# Pairing a minibinder with a nucleotidyltransferase domain

The edge of a β-strand poses a double chemical problem. Its backbone offers hydrogen bonds that demand precise alignment, while the hydrophobic side chains around it need partners of matching shape. Such a site lies on our target, the LicD/FKTN/FKRP nucleotidyltransferase domain-containing protein of *Dibothriocephalus latus*. Every structure and outcome here is a prediction, with no binding measurement behind it.

The target sequence, possibly one domain of the protein: MGAPGTNQMPWEPQHSARQMRTQWQLFSIFEDVMEELHLSDKWMIWGGSLVGSFRHHDNIPWDDDLDILVDSKVRRKLWRKMRKLAPEIIIRANGRRDKIHAKLIEPSNTLRDVEGSRQLHPYGYGWPFLDIGYYSTNATHLQELA

The starting 67-residue minibinder: MSEKVRVTVERLSKNEAEVTFESESEKPVTVTLKKGEEVKLAFAGRLFFAEFLSKGGLMVVLVEKLN

Predicted structure:
Amino acid sequence: MGAPGTNQMPWEPQHSARQMRTQWQLFSIFEDVMEELHLSDKWMIWGGSLVGSFRHHDNIPWDDDLDILVDSKVRRKLWRKMRKLAPEIIIRANGRRDKIHAKLIEPSNTLRDVEGSRQLHPYGYGWPFLDIGYYSTNATHLQELA
Amino acid sequence: MSEKVRVTVERLSKNEAEVTFESESEKPVTVTLKKGEEVKLAFAGRLFFAEFLSKGGLMVVLVEKLN
């Protein structure tokens, strides 16, 4: 008998295995940076639909609906630390947000399942990335239209 | 007519936060989370998940619409 049959899952991830690993590594590094800077109370994960357990970081299904919100007053501190991590970790400004992504995959490497981030044209950043938004108060809110 | 849910977070200390859920149709609900705690909350026809992460960050997400 050949390979086992595949189950079709409604939650099947769109990330490849190495893309998912890259996403988790980015988040882990971000958490460590904020903890080292004594800024753990200055950020949160904020977002839309999420399936699975929230007790373990490797169980968070990353997609475009999840943002990290950071107190705008600490943006400079975050940037100062993140710049020292280049080129393995890169922070790039994009509008009112920042993208934190991994080392850019060489353009000649066209494999989909590769660790790192792939440059998104015409944008100035790579994917996978952490999407960093900023807030200017002690209170943050999530609104959703029904 | 759609109804908005406002979710507000207030950090009480390094180890404790309050998460408040508000809408036009229901009385506000506030949950208190200590570091390492989590909650699932049905509010205004939606299921929310909130967790105070072990490294000090907070997570507040919409898990699904119930209606």

The binder's sixth strand pairs its backbone with target Ile45 and Gly47, while its first strand rests against target Trp46. Each step makes several replacements in the working design, the best binder so far, and is compared with it.

## The paired strand and its neighbours

Step 1 changes threonine 8 to serine, glutamate 38 to isoleucine and valine 60 to glycine. Binder Val60 lies against target Trp46 and makes backbone hydrogen bonds to Ile45 and Gly47. Binder Thr8 grazes target Thr140 and His141, while the glutamate has no steady partner.

Predicted binding is far weaker, and no reliable complex emerges. Glycine probably removes packing and loosens the strand, though the three replacements cannot be judged separately.

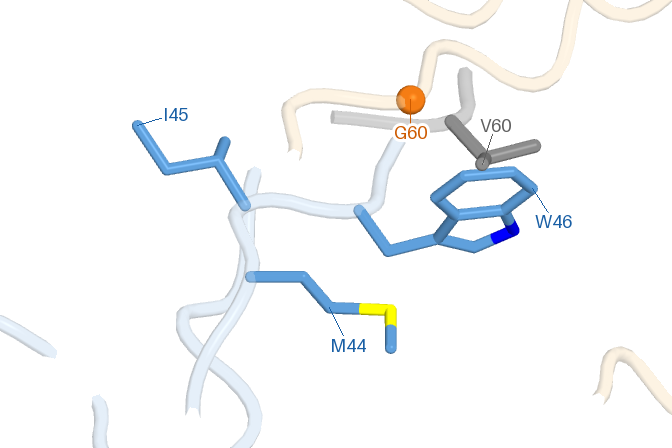
Valine 60 to glycine near target Met44, Ile45 and Trp46, with the old side chain gray, the new residue orange and the target blue. These views use one predicted model apiece and draw its polar contacts as dashes; the description keeps to bonds found in a majority of the models.

Step 2 changes glutamate 51 to tryptophan, leucine 58 to methionine and glutamate 64 to lysine. Only the leucine has a lasting contact, a backbone bond to target Ile45.

The variant is a far poorer predicted binder, and its placement is uncertain. Methionine could make the same backbone bond, so the contacts leave this unexplained.

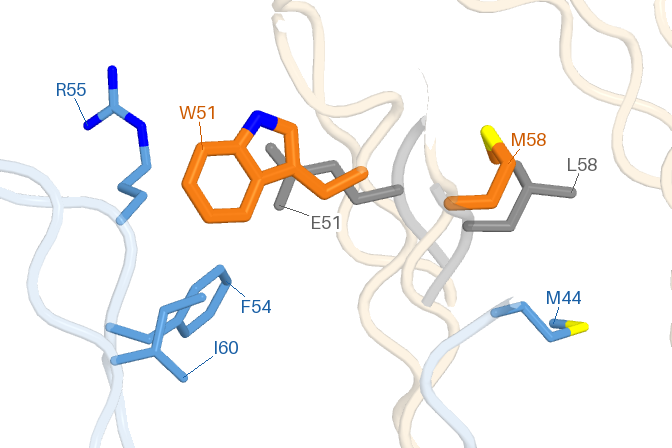
Leucine 58 to methionine and glutamate 51 to tryptophan, with target Met44, Phe54, Arg55 and Ile60.

Step 3 changes glycine 45 to aspartate, valine 61 to leucine and valine 63 to leucine. The glycine sits in a loop with no steady target contact. Both valines touch target Phe54, and binder Val61 also meets target Gly47 and Leu66.

This variant is predicted to bind more tightly and becomes the working design. Both leucines touch target Phe54, and binder Leu61 trades its other partners for target Pro61. Between them, binder Leu62 gains packing against target Leu50 and a backbone bond to Val51. The aspartate finds no partner, so the longer side chains may be seating the strand better.

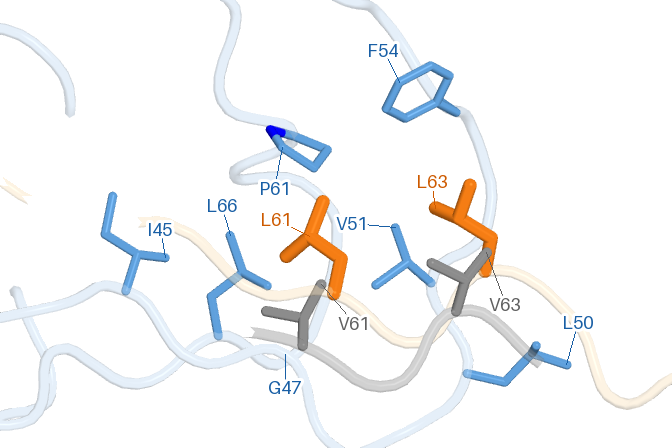
Valines 61 and 63 to leucine, with target Leu50, Val51, Phe54 and Pro61.

Step 4 changes threonine 8 to serine, valine 9 to leucine and glutamate 64 to lysine. The threonine contacts target Thr140 and His141, the valine meets target Met44 and Leu142, and the glutamate brushes target Leu50.

By the score, the result is far inferior, with no dependable binding mode. Losing two β-branched residues, which favor extended backbone, may unsettle the first strand.

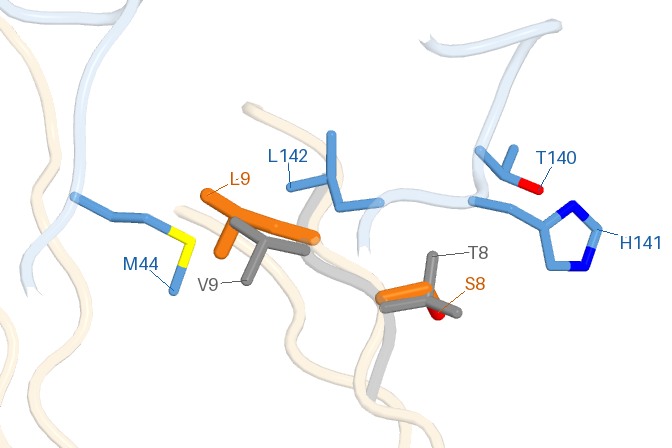
Valine 9 to leucine and threonine 8 to serine, overlaid on the earlier pose near target Met44, His141 and Leu142.

Step 5 changes valine 7 to tyrosine, leucine 61 to tyrosine and leucine 62 to phenylalanine. Binder Val7 touches target Trp46 and pairs with the Gln143 backbone, while binder Leu61 meets target Phe54 and Pro61. Binder Leu62 lies along target Gly48 to Leu50, bonding to Gly47 and Val51.

The variant is predicted to bind much more weakly and cannot be placed reliably. Three aromatic rings may be too bulky for closely paired backbones.

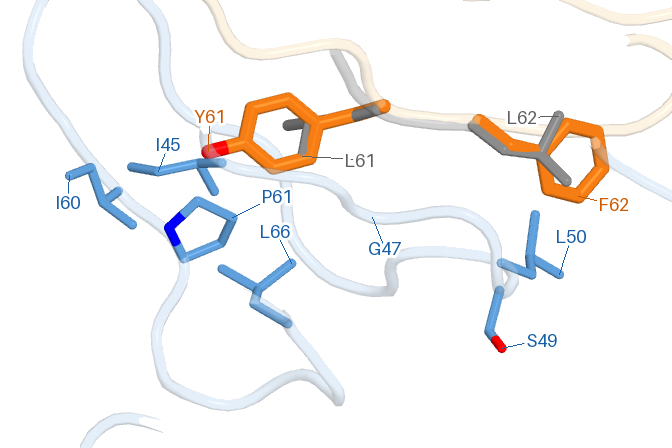
Leucine 62 to phenylalanine and leucine 61 to tyrosine, overlaid on the earlier pose near target Gly47, Leu50 and Pro61.

Step 6 changes aspartate 45 to glycine, glutamate 51 to tryptophan and leucine 63 to isoleucine. The aspartate has no steady partner, the glutamate sits near the like charge of target Asp58, and the leucine touches target Phe54.

Predicted binding is stronger, and all three replacements enter the working design. Binder Ile63 keeps the contact with target Phe54, while neither the glycine nor the tryptophan holds one. Relief of charge repulsion could explain the gain, as could isoleucine's preference for strands.

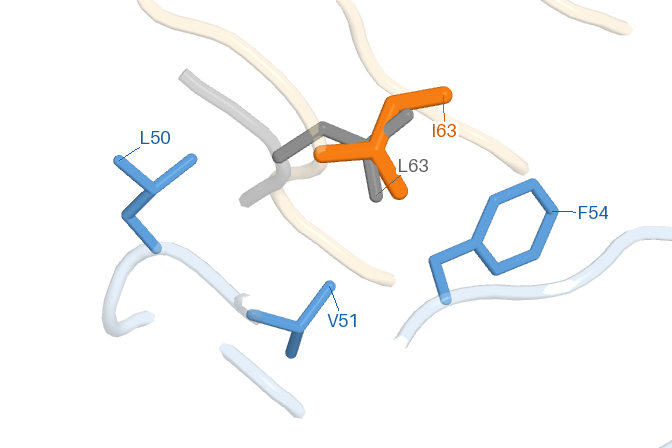
Leucine 63 to isoleucine beside target Leu50, Val51 and Phe54.

Step 7 changes leucine 58 to methionine, leucine 61 to valine and glutamate 64 to lysine. Their respective target contacts are the Ile45 backbone, Phe54 with Pro61, and, faintly, Leu50.

This combination is predicted to bind far worse, with no trustworthy complex. Valine may shorten the reach of position 61, but the starting design accommodates it. Suspicion also falls on the other two replacements, both shared with step 2.

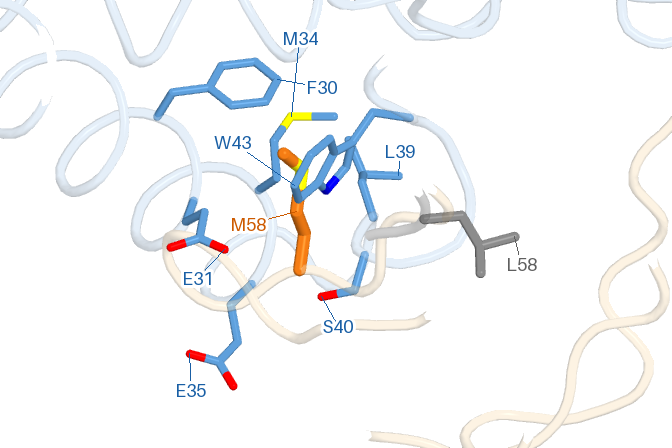
Leucine 58 to methionine, overlaid on the earlier pose near target Met34, Leu39 and Trp43.

Step 8 changes glutamate 38 to aspartate, valine 60 to asparagine and leucine 62 to asparagine. The glutamate now hydrogen-bonds to target His56 and His57. The valine covers target Met44 and Trp46, and the leucine follows target Gly48 to Leu50.

Predicted binding is much weaker, and the binder's position is unresolved. Asparagine probably suits these hydrophobic strand positions poorly, and aspartate may fall short of the histidines.

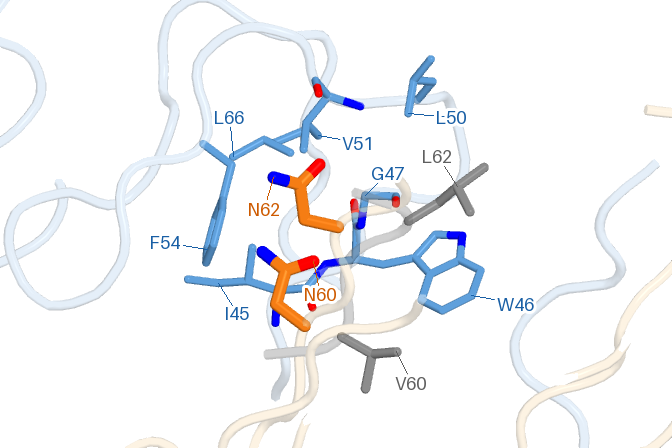
Leucine 62 and valine 60 to asparagine, overlaid on the earlier pose near target Trp46, Gly47 and Leu50.

## The first strand, the loops and the centre

Step 9 changes arginine 6 to leucine, valine 7 to lysine and glutamate 22 to lysine. The arginine touches target His141 and forms a salt bridge with Glu144. The valine meets target Trp46 and now pairs with the Leu142 backbone. Binder Glu22 has no regular contact.

A far poorer predicted binder results, lacking a credible placement. Plausible causes are the lost salt bridge and a charge replacing hydrophobic packing.

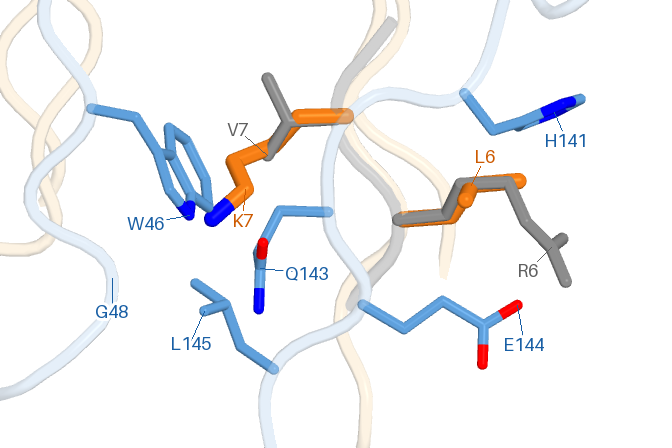
Valine 7 to lysine and arginine 6 to leucine, overlaid on the earlier pose near target Trp46, His141 and Glu144.

Step 10 changes serine 2 to histidine, valine 60 to tyrosine and leucine 62 to isoleucine. The serine skims target Ala146, while the other two pair and pack along target Met44 to Val51.

The variant is far inferior by the score, and its contacts are uncertain. Tyrosine may crowd target Met44 and Trp46, although isoleucine's different branching could matter too.

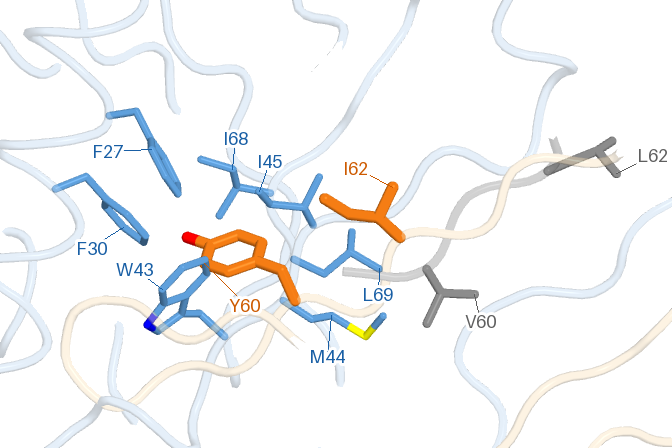
Leucine 62 to isoleucine and valine 60 to tyrosine, overlaid on the earlier pose near target Trp43, Met44 and Ile45.

Step 11 changes valine 9 to alanine, lysine 55 to serine and leucine 58 to valine. Binder Val9 touches target Met44 and Leu142, and the leucine pairs with target Ile45. From its loop, the lysine lies against Glu31 and Glu35 of a target helix, forms a salt bridge with Asp32 and makes a backbone bond to target Ser40.

Binding is predicted to be far worse, and no clear arrangement appears. The shorter side chains probably sacrifice both packing and charge pairing.

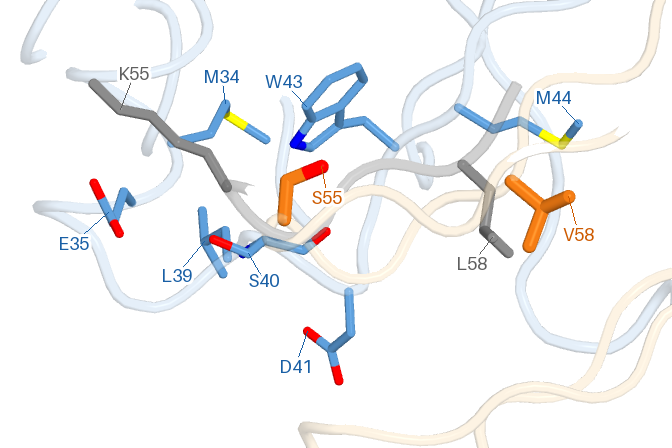
Lysine 55 to serine and leucine 58 to valine, overlaid on the earlier pose near target Glu35, Ser40 and Trp43.

Step 12 changes glutamate 3 to glutamine, arginine 6 to isoleucine and leucine 58 to proline. The glutamate grazes target Leu145 and Ala146, the arginine bridges to target Glu144, and the leucine bonds to target Ile45.

Predicted binding is far weaker, without a reliable complex. Proline lacks a backbone NH and may disrupt the strand, while isoleucine cannot form the salt bridge.

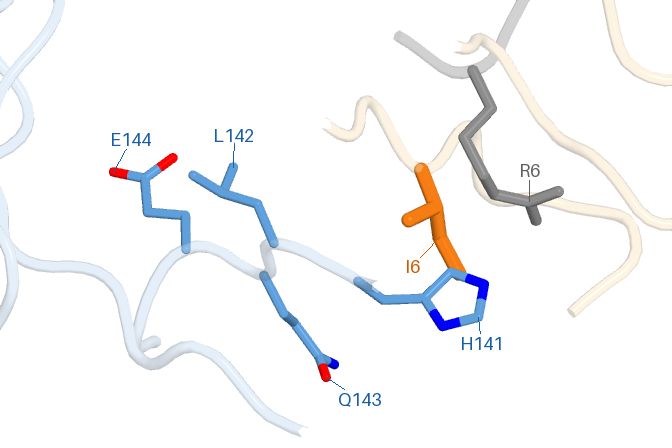
Arginine 6 to isoleucine beside target His141 through Glu144.

Step 13 changes arginine 46 to lysine, leucine 58 to histidine and valine 60 to methionine. The arginine bonds to the backbone of target Ala146. The other two pair with target Ile45, the valine also covering Met44 and Trp46.

The variant is predicted to bind much more weakly, with no settled orientation. Perhaps position 60 needs valine's compact shape as well as its hydrophobicity, but either companion replacement could be responsible.

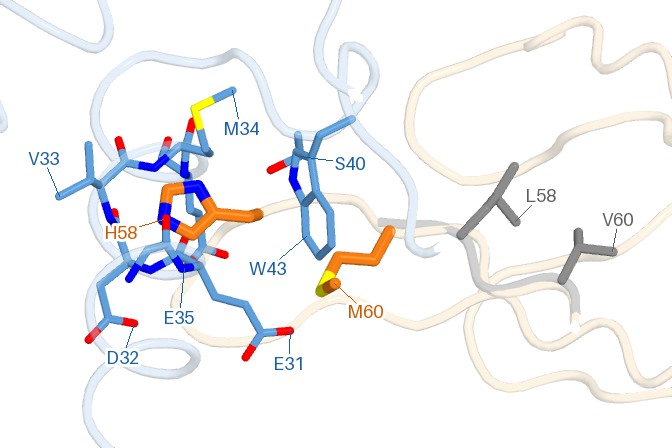
Valine 60 to methionine and leucine 58 to histidine, overlaid on the earlier pose near target Glu31, Met34 and Trp43.

## Around the target's Phe54 and Trp46

Step 14 changes glutamate 22 to leucine, leucine 61 to histidine and leucine 62 to asparagine. The glutamate has no steady partner, whereas the leucines cover target Phe54, Pro61 and Gly48 to Leu50.

This is a much poorer predicted binder, with no dependable placement. Polar groups here would probably shed water without finding compensating hydrogen bonds.

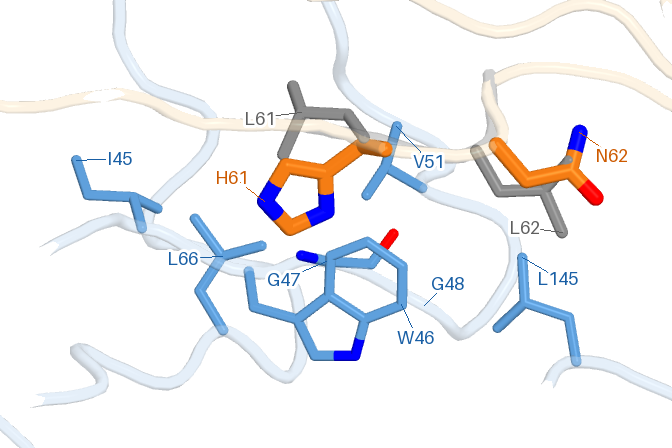
Leucine 61 to histidine and leucine 62 to asparagine, overlaid on the earlier pose near target Gly47, Val51 and Leu66.

Step 15 changes glutamate 38 to serine, methionine 59 to asparagine and isoleucine 63 to leucine. Their respective target partners are His56 with His57, Ile45 with Ile60, and Phe54.

By the score it is far inferior, and the interface is unresolved. Leucine 63 served in an earlier working design, so losing the methionine's packing or the histidine bonds seems the likelier cause.

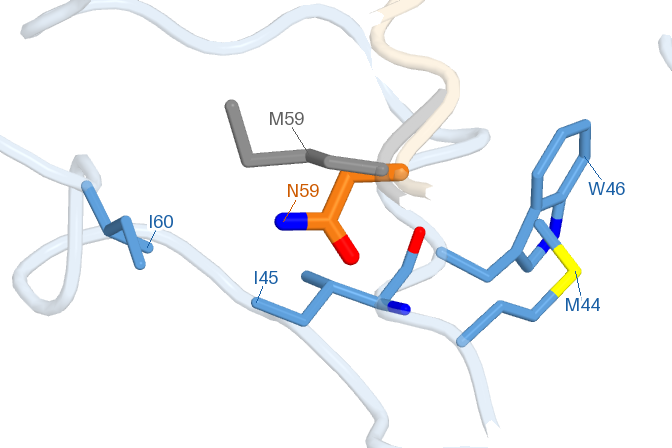
Methionine 59 to asparagine, overlaid on the earlier pose near target Ile45 and Ile60.

Step 16 changes arginine 6 to lysine, methionine 59 to phenylalanine and isoleucine 63 to glutamate. The arginine meets target His141 and Glu144, the methionine target Ile45 and Ile60, and the isoleucine target Phe54.

The variant is predicted to bind far worse and finds no convincing position. Lysine preserves the charge, which points tentatively to a carboxylate against target Phe54 or a rigid ring replacing flexible methionine.

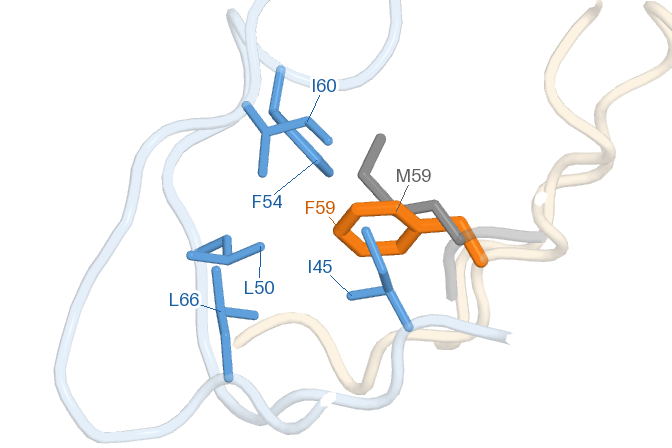
Methionine 59 to phenylalanine among target Ile45, Phe54, Ile60 and Leu66.

Step 17 changes threonine 8 to histidine, phenylalanine 49 to methionine and lysine 55 to asparagine. The threonine brushes target Thr140 and His141, the phenylalanine rests on target Phe54 and His56, and the lysine bridges to target Asp32.

Predicted binding is much weaker, leaving the new contacts uncertain. As in step 11, removing the positive charge beside the acidic helix may hurt, as may losing the aromatic ring.

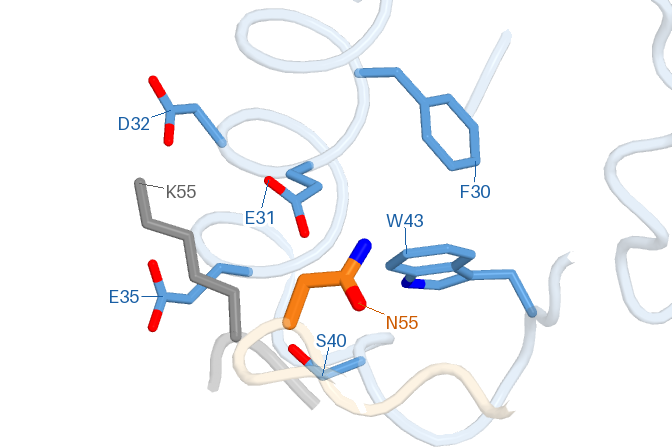
Lysine 55 to asparagine, overlaid on the earlier pose near target Glu31, Asp32 and Glu35.

Step 18 changes valine 7 to alanine, lysine 40 to glutamate and phenylalanine 49 to tyrosine. The valine contacts target Trp46 and the Leu142 backbone. The phenylalanine lies against target Phe54 and His56, which the lysine only grazes.

The variant is far inferior by the score, though it still has a defined interface. Binder Ala7 keeps its contacts and adds a backbone bond to target Gln143. Binder Arg11, Leu61 and Leu66 gain contacts with the target's Asp41 backbone, Gly47 and Val51, respectively. However, binder Glu40 has no steady partner, and binder Tyr49, Val60, Leu61 and Leu62 lose target His56, Met44, Phe54 and Ser49, respectively. The gains apparently fail to repay the lost packing.

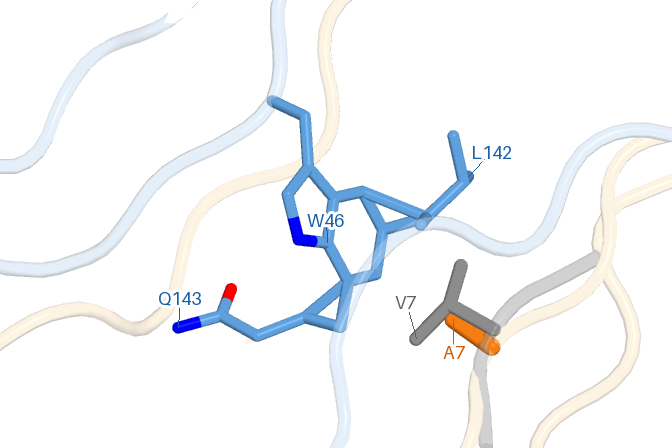
Valine 7 to alanine beside target Trp46, Leu142 and Gln143.

## The whole interface

The best design comes from step 6 and is predicted to bind far more tightly than the start. It carries glutamate 51 to tryptophan, valine 61 to leucine and valine 63 to isoleucine.

Its sequence: MSEKVRVTVERLSKNEAEVTFESESEKPVTVTLKKGEEVKLAFAGRLFFAWFLSKGGLMVLLIEKLN

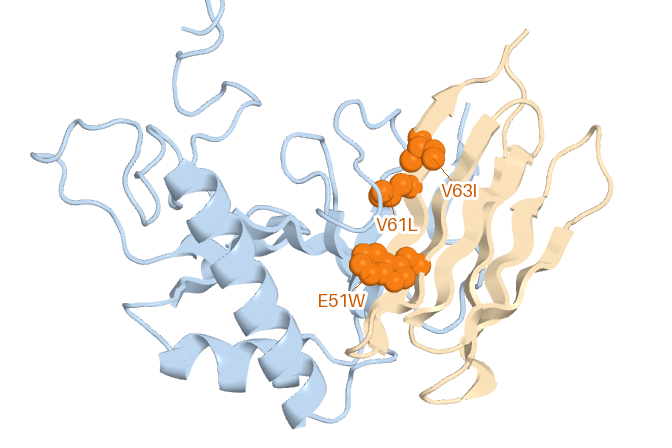
The final complex, with the target pale blue, the binder pale orange and side chains that differ from the start as orange spheres.

The predictions favor a binder strand at positions 58 to 62 that pairs with the backbone of target Ile45, Gly47 and Val51. Its side chains are hydrophobic and nonaromatic: leucine at 58, flexible methionine at 59, compact valine at 60 and leucines at 61 and 62. Binder Leu61, Ile63 and Phe49 gather around target Phe54, while binder Val7 and Val9 cover target Trp46, Met44 and Leu142.

Around this core, the favored design matches polar partners: binder Arg6 with target Glu144, binder Lys55 with target Asp32, and binder Glu38 with target His56 and His57. Binder Arg11 and Arg46 bond to target backbone, and position 51 is uncharged.

Because every replacement comes with others, the cautions are inferences. The predictions favor keeping glycine, proline, polar groups and bulky rings out of binder positions 58 to 63, preserving the first strand's β-branched residues, and leaving the flanking salt bridges intact.